The target was a gamma-glutamylcyclotransferase AIG2-like domain-containing protein from Cyanophyceae, with the sequence: MLKVFVYGTLQPGEANFPRYCAPYHPHIEKAFIPGKLYQLPVGYPALTPEPGWVEGCLLRFRDPNVLGKLDVLEDYQPGRSPSLNEYQRRQAPVYTETKTLLTEAWVYGMTPEKVAQLGGTPFSGSRWTANQNFSNF

The starting binder was a nanobody with the sequence: EVQLVESGGGLVKPGGSLRLSCAASGFPLSERRMFWFRQAPGKEREFVSAILEGNRLQYADSVKGRFTISRDNAKNSLYLQMNSLRAEDTAVYYCVTKRGNHRLGPKYWGQGTLVTVSS

Predicted complex (target, then binder):
């Protein structure tokens, strides 16, 4: 059983879920992870391990080969220099809304340094959605 | 078919100004997020400025107040006015666009234009 925590475009109802997740019929559960959300000007979010609390979804896949397909989407290559990967993949604990440990899952995140290099700005909510205006200013 | 061609780089003294241009072809520039990135020698590419949806402008902290991004939709061109230039602004500057908000959509980079800020 492959477990992936998603907080951006791979969430149900977001742009990449229908193509990259839905065909594999994952079990979907609301979940939370420690970390801080950023909005990138290129249009998708980033998660850092900085203090904070982020809502997303825990996806459970029967087919472990889905991980390799998600790596392609996230432009992550194991063994490549970390500076060449936009996202890094790591195992992290994920929680219920009441902060009870659910499991460990894979997550694609960034360092704060990479977020700065890409022009990321702190996201004001705990749950990302694609139609967030960059607006405010 | 998407092409981005930067121009306007050169050698300038500290405190000087330059205006970079990026001619876009193969797509209407008005319909895309447009970016300037730069890469200094030995460093990673870094964000400089963007025009986002609704003509929202964003700048890296290191250039705020000194650089101004703009576009001319009739000429399908993007501009970066760089004032009060400093040695640390020395870099190759790239015009960048991306199709949509999807990660897998290709990023299109121009060839770059070199800006050298030196006495």
């Amino acid at each position: 059983m492959l477990k992936v925590f998603v907080y951006g475009t791979l969430q149900p109802g977001e742009a990449n879920f229908p193509r990259y997740c839905a065909p594999y019929h994952p079990h979907i559960e609301k979940a939370f992870i420690p970390g801080k959300l950023y909005q990138l000007p290129v249009g998708y979010p980033a998660l850092t391990p900085e203090p904070g609390w982020v809502e997303g979804c825990l996806l459970r896949f029967r087919d472990p080969n889905v991980l390799g397909k998600l790596d392609v989407l996230e432009d992550y290559q194991p063994g490549r220099s970390p500076s060449l990967n936009e996202y890094q993949r790591r195992q992290a604990p994920v929680y219920t809304e009441t902060k009870t440990l659910l499991t460990e899952a894979w997550v694609y995140g960034m360092t704060p340094e990479k977020v700065a290099q890409l022009g990321g700005t702190p996201f004001s909510g705990s749950r990302w959605t694609a139609n967030q205006n960059f607006s405010n200013f | 078919e998407v092409q981005l061609v930067e121009s306007g780089g050169g050698l300038v003294k500290p405190g000087g100004s330059l205006r970079l241009s990026c001619a876009a072809s193969g797509f209407p520039l008005s319909e895309r997020r447009m970016f300037w990135f730069r890469q200094a020698p030995g460093k990673e590419r870094e964000f400089v400025s963007a025009i986002l949806e609704g003509n929202r402008l964003q700048y890296a902290d290191s250039v705020k107040g000194r650089f101004t991004i703009s576009r001319d939709n009739a000429k399908n061109s993007l501009y970066l006015q760089m004032n009060s230039l400093r040695a640390e602004d020395t870099a190759v500057y790239y015009c960048v666009t991306k199709r949509g908000n999807h990660r897998l959509g290709p990023k299109y980079w121009g060839q770059g234009t070199l800006v050298t800020v030196s006495s």

Residues were numbered sequentially along each chain, without an antibody numbering scheme. All structures and effects on binding were computational predictions, not experimental measurements.

The site combined a hydrophobic patch, around the target's Pro41, Val42 and Leu118, with a region where its acidic Glu74 and Glu86 lay near its Tyr44 and Tyr87. In the starting model, the binder's Phe35, Phe47 and Leu52 covered the patch. In CDR3, Arg103 formed salt bridges with both of those glutamates, Lys107 paired with target Glu86, and Leu104 rested against target Tyr20 and Leu73. Each round applied changes chosen by a script to the best design so far, called the reference.

Round 1 put tyrosine in place of Leu52 in CDR2 and lysine in place of Arg99 in CDR3, and the variant scored far below the starting design. Leu52 had lain against target Pro41, whereas Arg99 had no stable partner on the target. The variant could not be placed reliably, so its contacts offered no explanation, and neither change could be blamed individually.

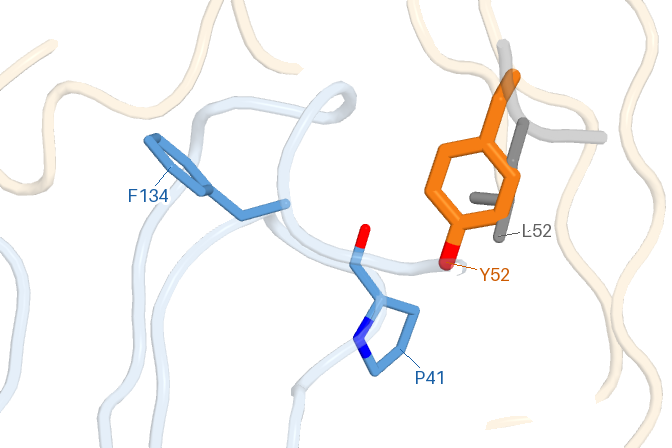
Tyrosine in place of Leu52 near target Pro41 and Phe134, with the old side chain gray, the new one orange and target residues blue. In every panel, a dashed line is a polar contact in that particular model; only those that persist from model to model count as bonds in the text.

In round 2, tryptophan in place of Arg33 in CDR1 was predicted to diminish binding greatly. The arginine had donated a hydrogen bond to the backbone of target Pro41 and leaned on target Phe134. A rigid indole may have fitted poorly here, but no dependable model of the complex emerged to support that inference.

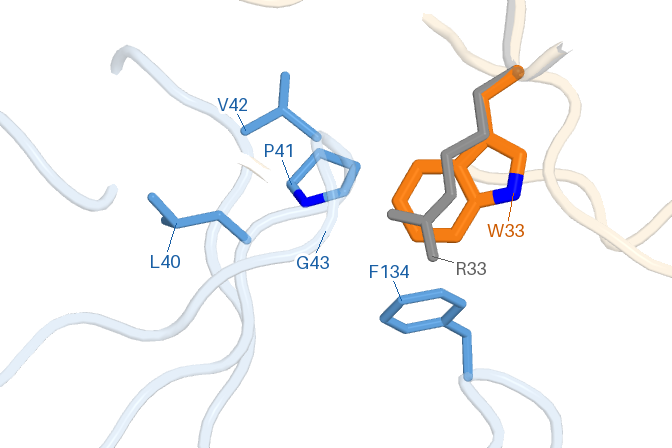
Tryptophan in place of Arg33, laid onto the earlier pose, with target Pro41, Val42, Gly43 and Phe134.

Round 3 introduced tyrosine in place of His102 and proline in place of Leu104, both in CDR3. Predicted affinity rose, and the variant became the reference. Tyr102 kept the histidine's contact with target Ala15 and added a hydrogen bond from its backbone to target Asn16. Whereas the leucine had touched target Tyr20 and Leu73, Pro104 sat against target Tyr44, Glu74 and Tyr87. The binder also shifted, giving up the contacts of Arg33 and Glu53 with target Phe134 and the bond from Gln58 to the backbone of target Gly119. Proline restrains a loop and packs well on aromatic rings, which may have helped, although the two changes were never separated.

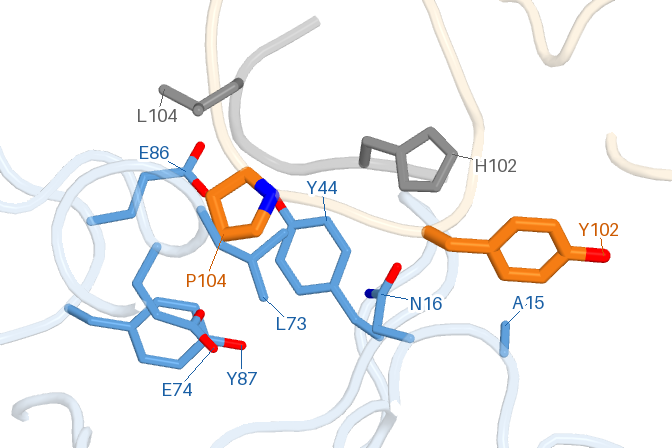
Tyrosine in place of His102 and proline in place of Leu104, with the old binder laid onto the new pose, near target Ala15, Asn16, Tyr44, Glu74 and Tyr87.

Round 4 combined leucine in place of Phe35 in CDR1 with tyrosine in place of Arg56 in CDR2, and was computed to be unfavorable. Leu35 still touched target Pro41 and Val42, and Tyr56 reached target Phe137, where the arginine had only grazed target Gln132. The Gly105 backbone gained a bond to target Glu86, but Tyr102 left target Ala15. Leucine perhaps covered the hydrophobic patch less fully than phenylalanine, though either change could have been responsible.

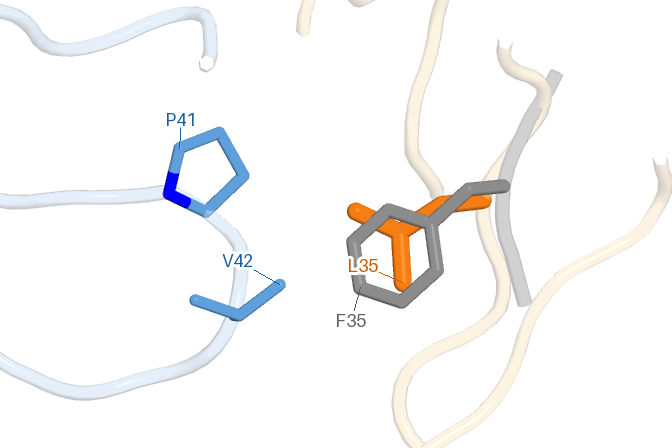
Leucine in place of Phe35, beside target Pro41 and Val42.

Tyrosine in place of Lys107 in CDR3, in round 5, left predicted affinity about the same, and the reference was retained. The salt bridge to target Glu86 gave way to a hydrogen bond and packing with that residue, along with contact with target Val42. The ring's added surface apparently offset the lost charge pairing.

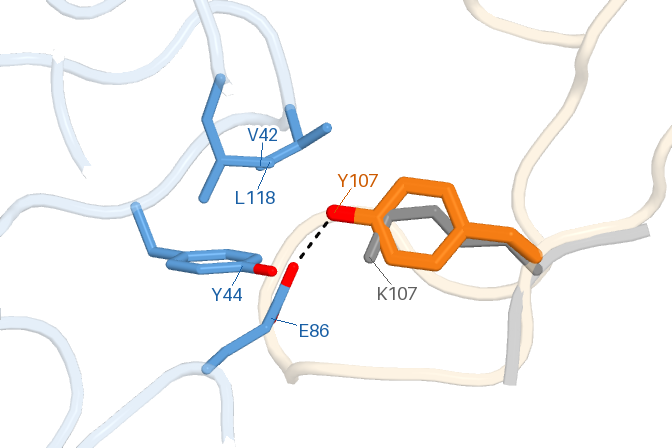
Tyrosine in place of Lys107, with target Val42, Tyr44, Glu86 and Leu118.

With glutamine in place of Lys98 in CDR3, the round 6 variant scored above the reference and succeeded it. Both side chains lay against target Val42, but glutamine also hydrogen-bonded to its backbone. Arg33 moved its bond from the backbone of target Pro41 to that of Val42, Tyr102 met target Gly43, and the Gly105 backbone bonded to target Glu86. Removing a charge from beside a hydrophobic residue plausibly contributed to the gain.

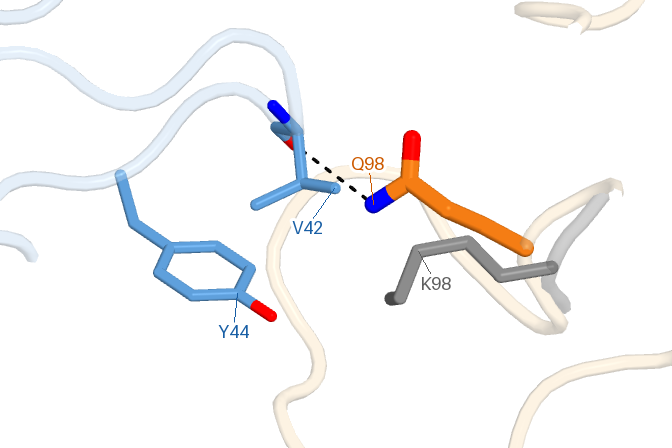
Glutamine in place of Lys98, near target Val42 and Tyr44.

Round 7 tested tryptophan in place of Arg33 on this new reference, and the calculation disfavored it. The indole packed against target Val42 and Gly43, but the arginine's bond to the target backbone was lost. Phe35 also parted from target Pro41, while framework Phe47 lost its backbone bond with target Gln117 and its contact with target Leu118. The larger ring seemed to fit only at its neighbors' expense.

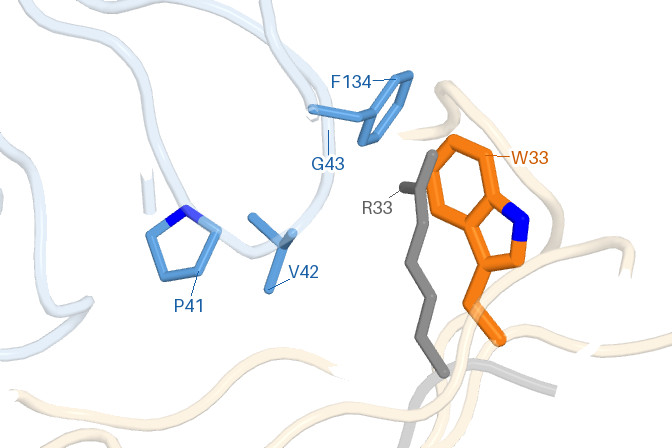
Tryptophan in place of Arg33, with target Pro41, Val42, Gly43 and Phe134.

In round 8, CDR3 received tyrosine in place of Asn101 and isoleucine in place of Arg103, and predicted affinity fell. Asn101 had only brushed target Phe137, and Tyr101 found no lasting contact. Arg103, which by now hydrogen-bonded to target Tyr20, gave way to a nonpolar side chain that scarcely reached target Tyr44. That lost bond was a possible cause, although the pairing left this uncertain.

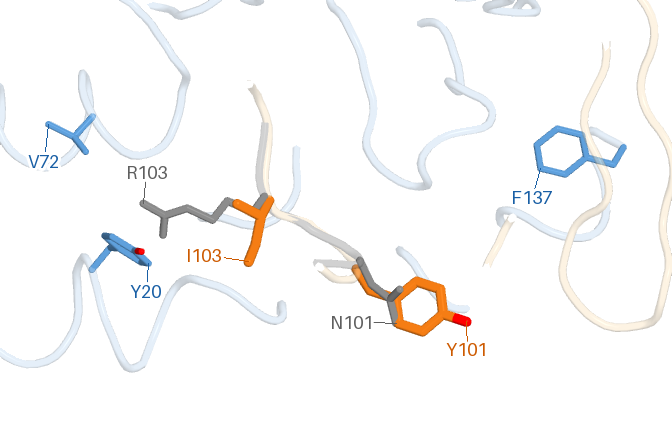
Tyrosine in place of Asn101 and isoleucine in place of Arg103, with target Tyr20, Val72 and Phe137.

Round 9 put arginine in place of both Gly105 and Lys107, a combination predicted to diminish binding. Arg107 kept the salt bridge with target Glu86 and added contacts with target Val42 and Tyr44, while framework Glu44 bonded to target Ser83. Arg105, however, lost the glycine's backbone bond to target Glu86. Tyr102 also disengaged from target Asn16 and Gly43, and Arg103 from target Tyr20. These losses along CDR3 suggested that its shape depended on glycine's small size or backbone freedom.

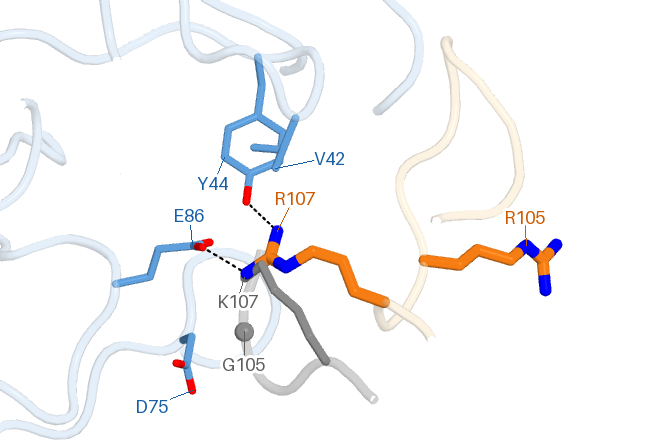
Arginine in place of Gly105 and Lys107, near target Val42, Tyr44, Asp75 and Glu86.

The round 10 variant, with valine in place of Arg56 and leucine in place of Arg103, scored below the reference. Position 56 had no persistent target contact in either form. Leu103 could not reproduce the hydrogen bond to target Tyr20 and merely skimmed that residue and target Asn16, Tyr44 and Leu73. New contacts from Arg33 to target Pro41 and Val42, and from Gln58 to target Phe137, evidently did not compensate.

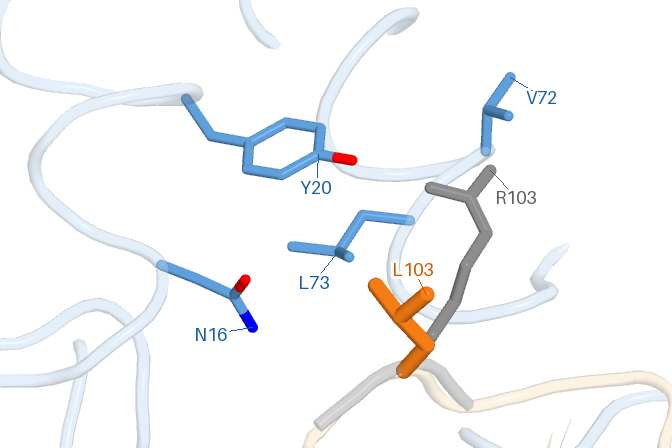
Leucine in place of Arg103, with target Asn16, Tyr20, Val72 and Leu73.

Round 11 examined lysine in place of Arg103 alone, which was computed to be unfavorable. Lysine lost the bond to target Tyr20 and made only glancing contact with target Tyr20, Tyr44 and Leu73, although Arg33 gained packing against target Val42. Because the charge was conserved, the result implied that arginine's reach or its broad guanidinium group mattered here.

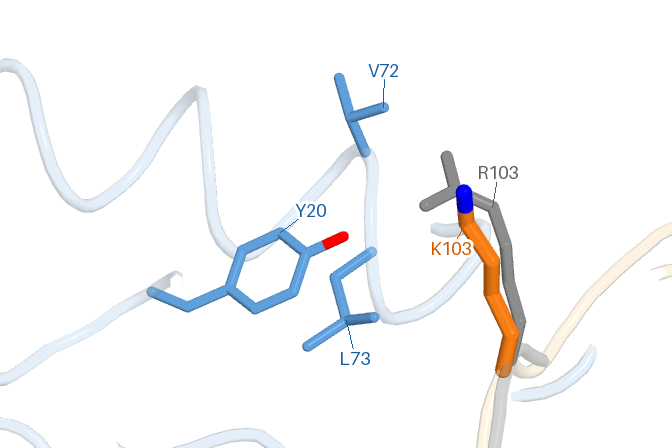
Lysine in place of Arg103, near target Tyr20, Val72 and Leu73.

In round 12, with leucine in place of Arg56 and aspartate in place of Asn101, predicted affinity fell sharply. Neither position engaged the target firmly before or after. Tyr102 lost contact with target Ala130, and Arg33 regained its bond to the backbone of target Pro41. Both changes made the binder more negative, which might have suited a partly acidic site poorly, but the contacts did not explain so large a fall.

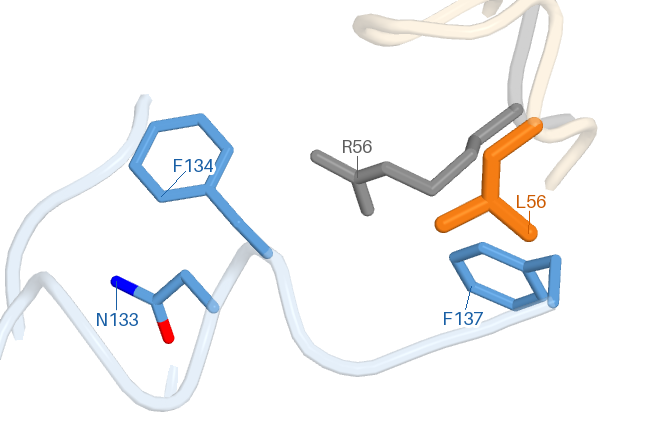
Leucine in place of Arg56, with target Asn133, Phe134 and Phe137.

Round 13 paired tyrosine in place of Leu52 with leucine in place of Gln98. The pair was predicted to boost binding and was carried forward. Leu52 had by then only a marginal contact with target Pro41, whereas Tyr52 packed against it and hydrogen-bonded to its backbone. Leu98 surrendered the bond to the backbone of target Val42 but stayed against that residue, a suitable partner for a nonpolar side chain. Pro106 also met target Asp75. Tyrosine was thus acceptable at position 52, suggesting that round 1 had reflected either Lys99 or the earlier surroundings.

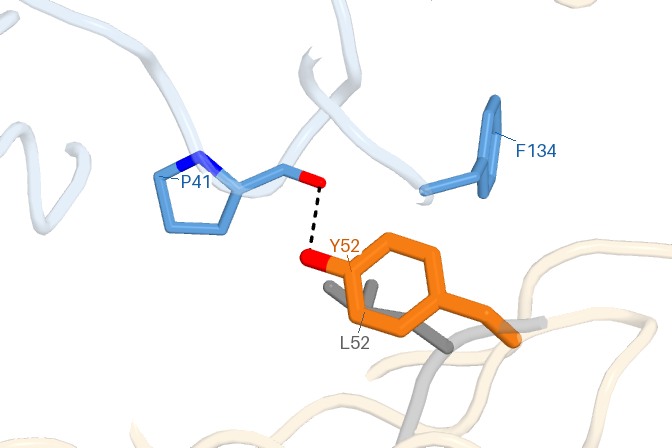
Tyrosine in place of Leu52, beside target Pro41 and Phe134.

Round 14 returned to tryptophan in place of Arg33, which was favored by the calculation and entered the reference. The arginine now only grazed target Val42 and Gly43, while the indole packed against both and against target Phe134. Tyr52 transferred its packing from target Pro41 to Phe134, and Lys107 gained contact with target Val42. Unlike in rounds 2 and 7, Arg33 had no hydrogen bond to the target to forfeit, which may explain the reversal.

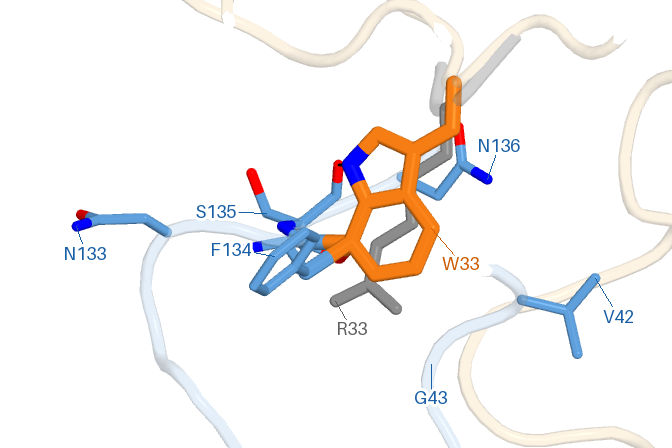
Tryptophan in place of Arg33, with target Val42, Gly43 and Asn133 to Asn136.

Glutamine in place of Leu98, in round 15, scored far below the reference. Glutamine restored the hydrogen bond to the backbone of target Val42 and kept the packing, so the contacts alone did not account for the loss. Together with round 6, the result suggested a preference for lower polarity beside this valine, where a hydrogen bond might not repay the cost of removing water from an amide.

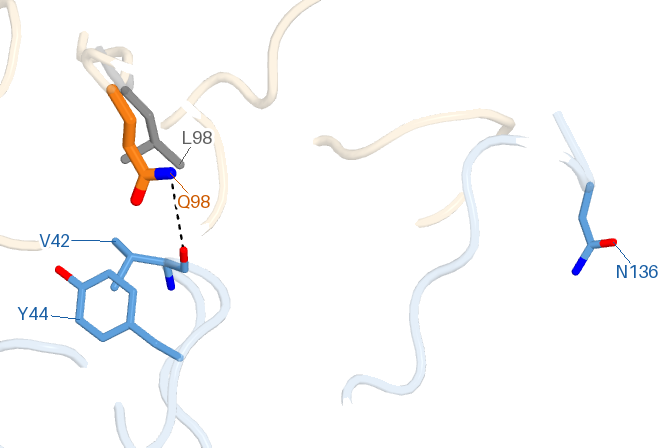
Glutamine in place of Leu98, near target Val42, Tyr44 and Asn136.

Round 16 brought lysine in place of Arg103 and tyrosine in place of Lys107, and was computed to be strongly unfavorable. Either residue at position 103 lay near the like charge of target Arg19. Tyr107 hydrogen-bonded to target Tyr44 and Glu86 and extended the packing to target Leu118, but could not form the salt bridge. Phe37 gained contact with target Val42, and Arg99 with the backbone of target Leu73. However, Phe35 left target Pro41, and Glu46 and Phe47 lost their hold on target Gln117, suggesting a disturbance beyond CDR3.

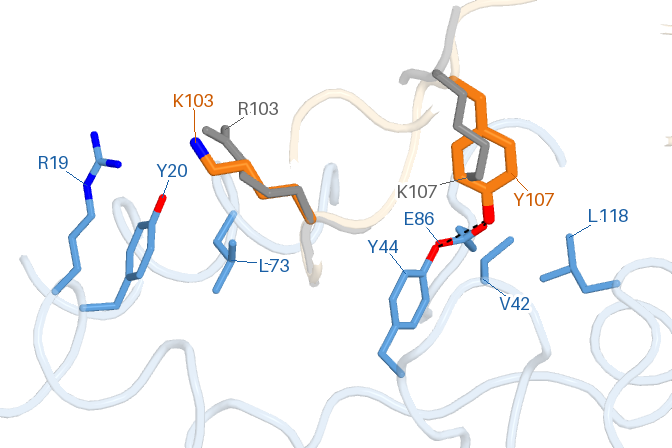
Lysine in place of Arg103 and tyrosine in place of Lys107, with target Arg19, Tyr20, Val42, Tyr44, Glu86 and Leu118.

In round 17, glutamine in place of Leu98 together with tyrosine in place of Lys107 was predicted to diminish binding. Gln98 again bonded to the backbone of target Val42, and Tyr52 regained packing against target Pro41. Tyr107 bonded to target Tyr44 and Glu86 but lacked the lysine's salt bridge and its contact with target Val42. The penalty was milder than for glutamine alone, so the two effects did not simply add.

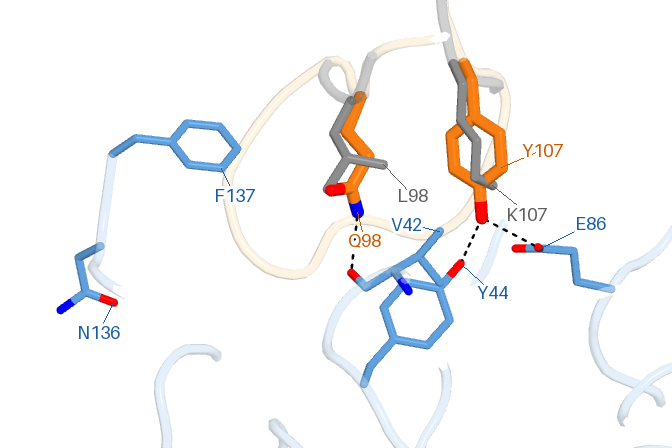
Glutamine in place of Leu98 and tyrosine in place of Lys107, near target Val42, Tyr44 and Glu86.

Round 18 tested tyrosine in place of Lys107 by itself, and it was disfavored by the calculation. The ring lay against target Val42 and Leu118 and bonded to target Tyr44 and Glu86, while the salt bridge disappeared and Glu46 left target Gln117. Lys107 already reached target Val42 and Tyr44 in this reference, so tyrosine probably had less to add than in round 5. The steeper fall in round 16 pointed to a further cost from Lys103, even without a bond to target Tyr20 at stake.

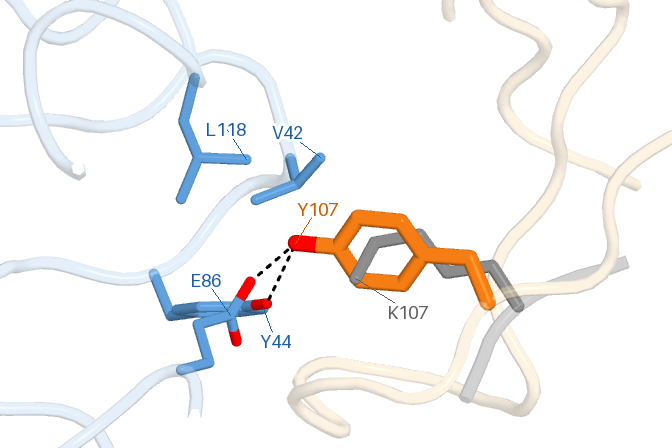
Tyrosine in place of Lys107, beside target Val42, Tyr44, Glu86 and Leu118.

The best design overall was that of round 14, which scored far above the start and had a confidently predicted interface. It carried tryptophan in place of Arg33, tyrosine in place of Leu52, leucine in place of Lys98, tyrosine in place of His102 and proline in place of Leu104.

Its sequence was: EVQLVESGGGLVKPGGSLRLSCAASGFPLSERWMFWFRQAPGKEREFVSAIYEGNRLQYADSVKGRFTISRDNAKNSLYLQMNSLRAEDTAVYYCVTLRGNYRPGPKYWGQGTLVTVSS

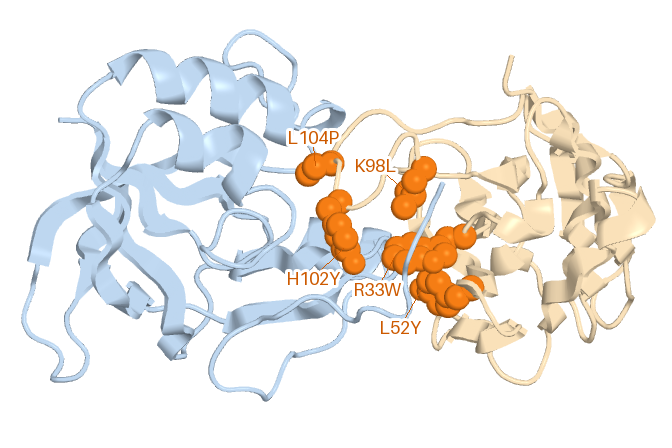
The whole final complex, with the target pale blue, the binder pale orange and side chains that differ from the start as orange spheres.

Taken together, the predictions favored an aromatic and aliphatic cover over the target's Pro41, Val42 and Gly43, supplied by the binder's Trp33, Phe35, Phe47, Tyr52 and Leu98. Single changes supported Leu98 and Trp33, although tryptophan was favored only after positions 52 and 98 held tyrosine and leucine. In CDR3, the preferred arrangement set Tyr102 beside target Ala15 and Asn16, and the binder's Pro104 against target Tyr44 and Tyr87, two changes assessed only as a pair. It also kept Gly105 and a positively charged Lys107 at target Glu86, and arginine at position 103, whose advantage the final contacts did not explain.

The calculations argued against a polar residue at position 98, shorter side chains at position 103, and trading the Lys107 salt bridge for an aromatic ring in the final setting. Less directly, paired changes cautioned against bulk at position 105 and a more negative binder. Variants that loosened Phe35 and Phe47 from target Pro41 and Gln117 were also disfavored, even when they gained contacts elsewhere.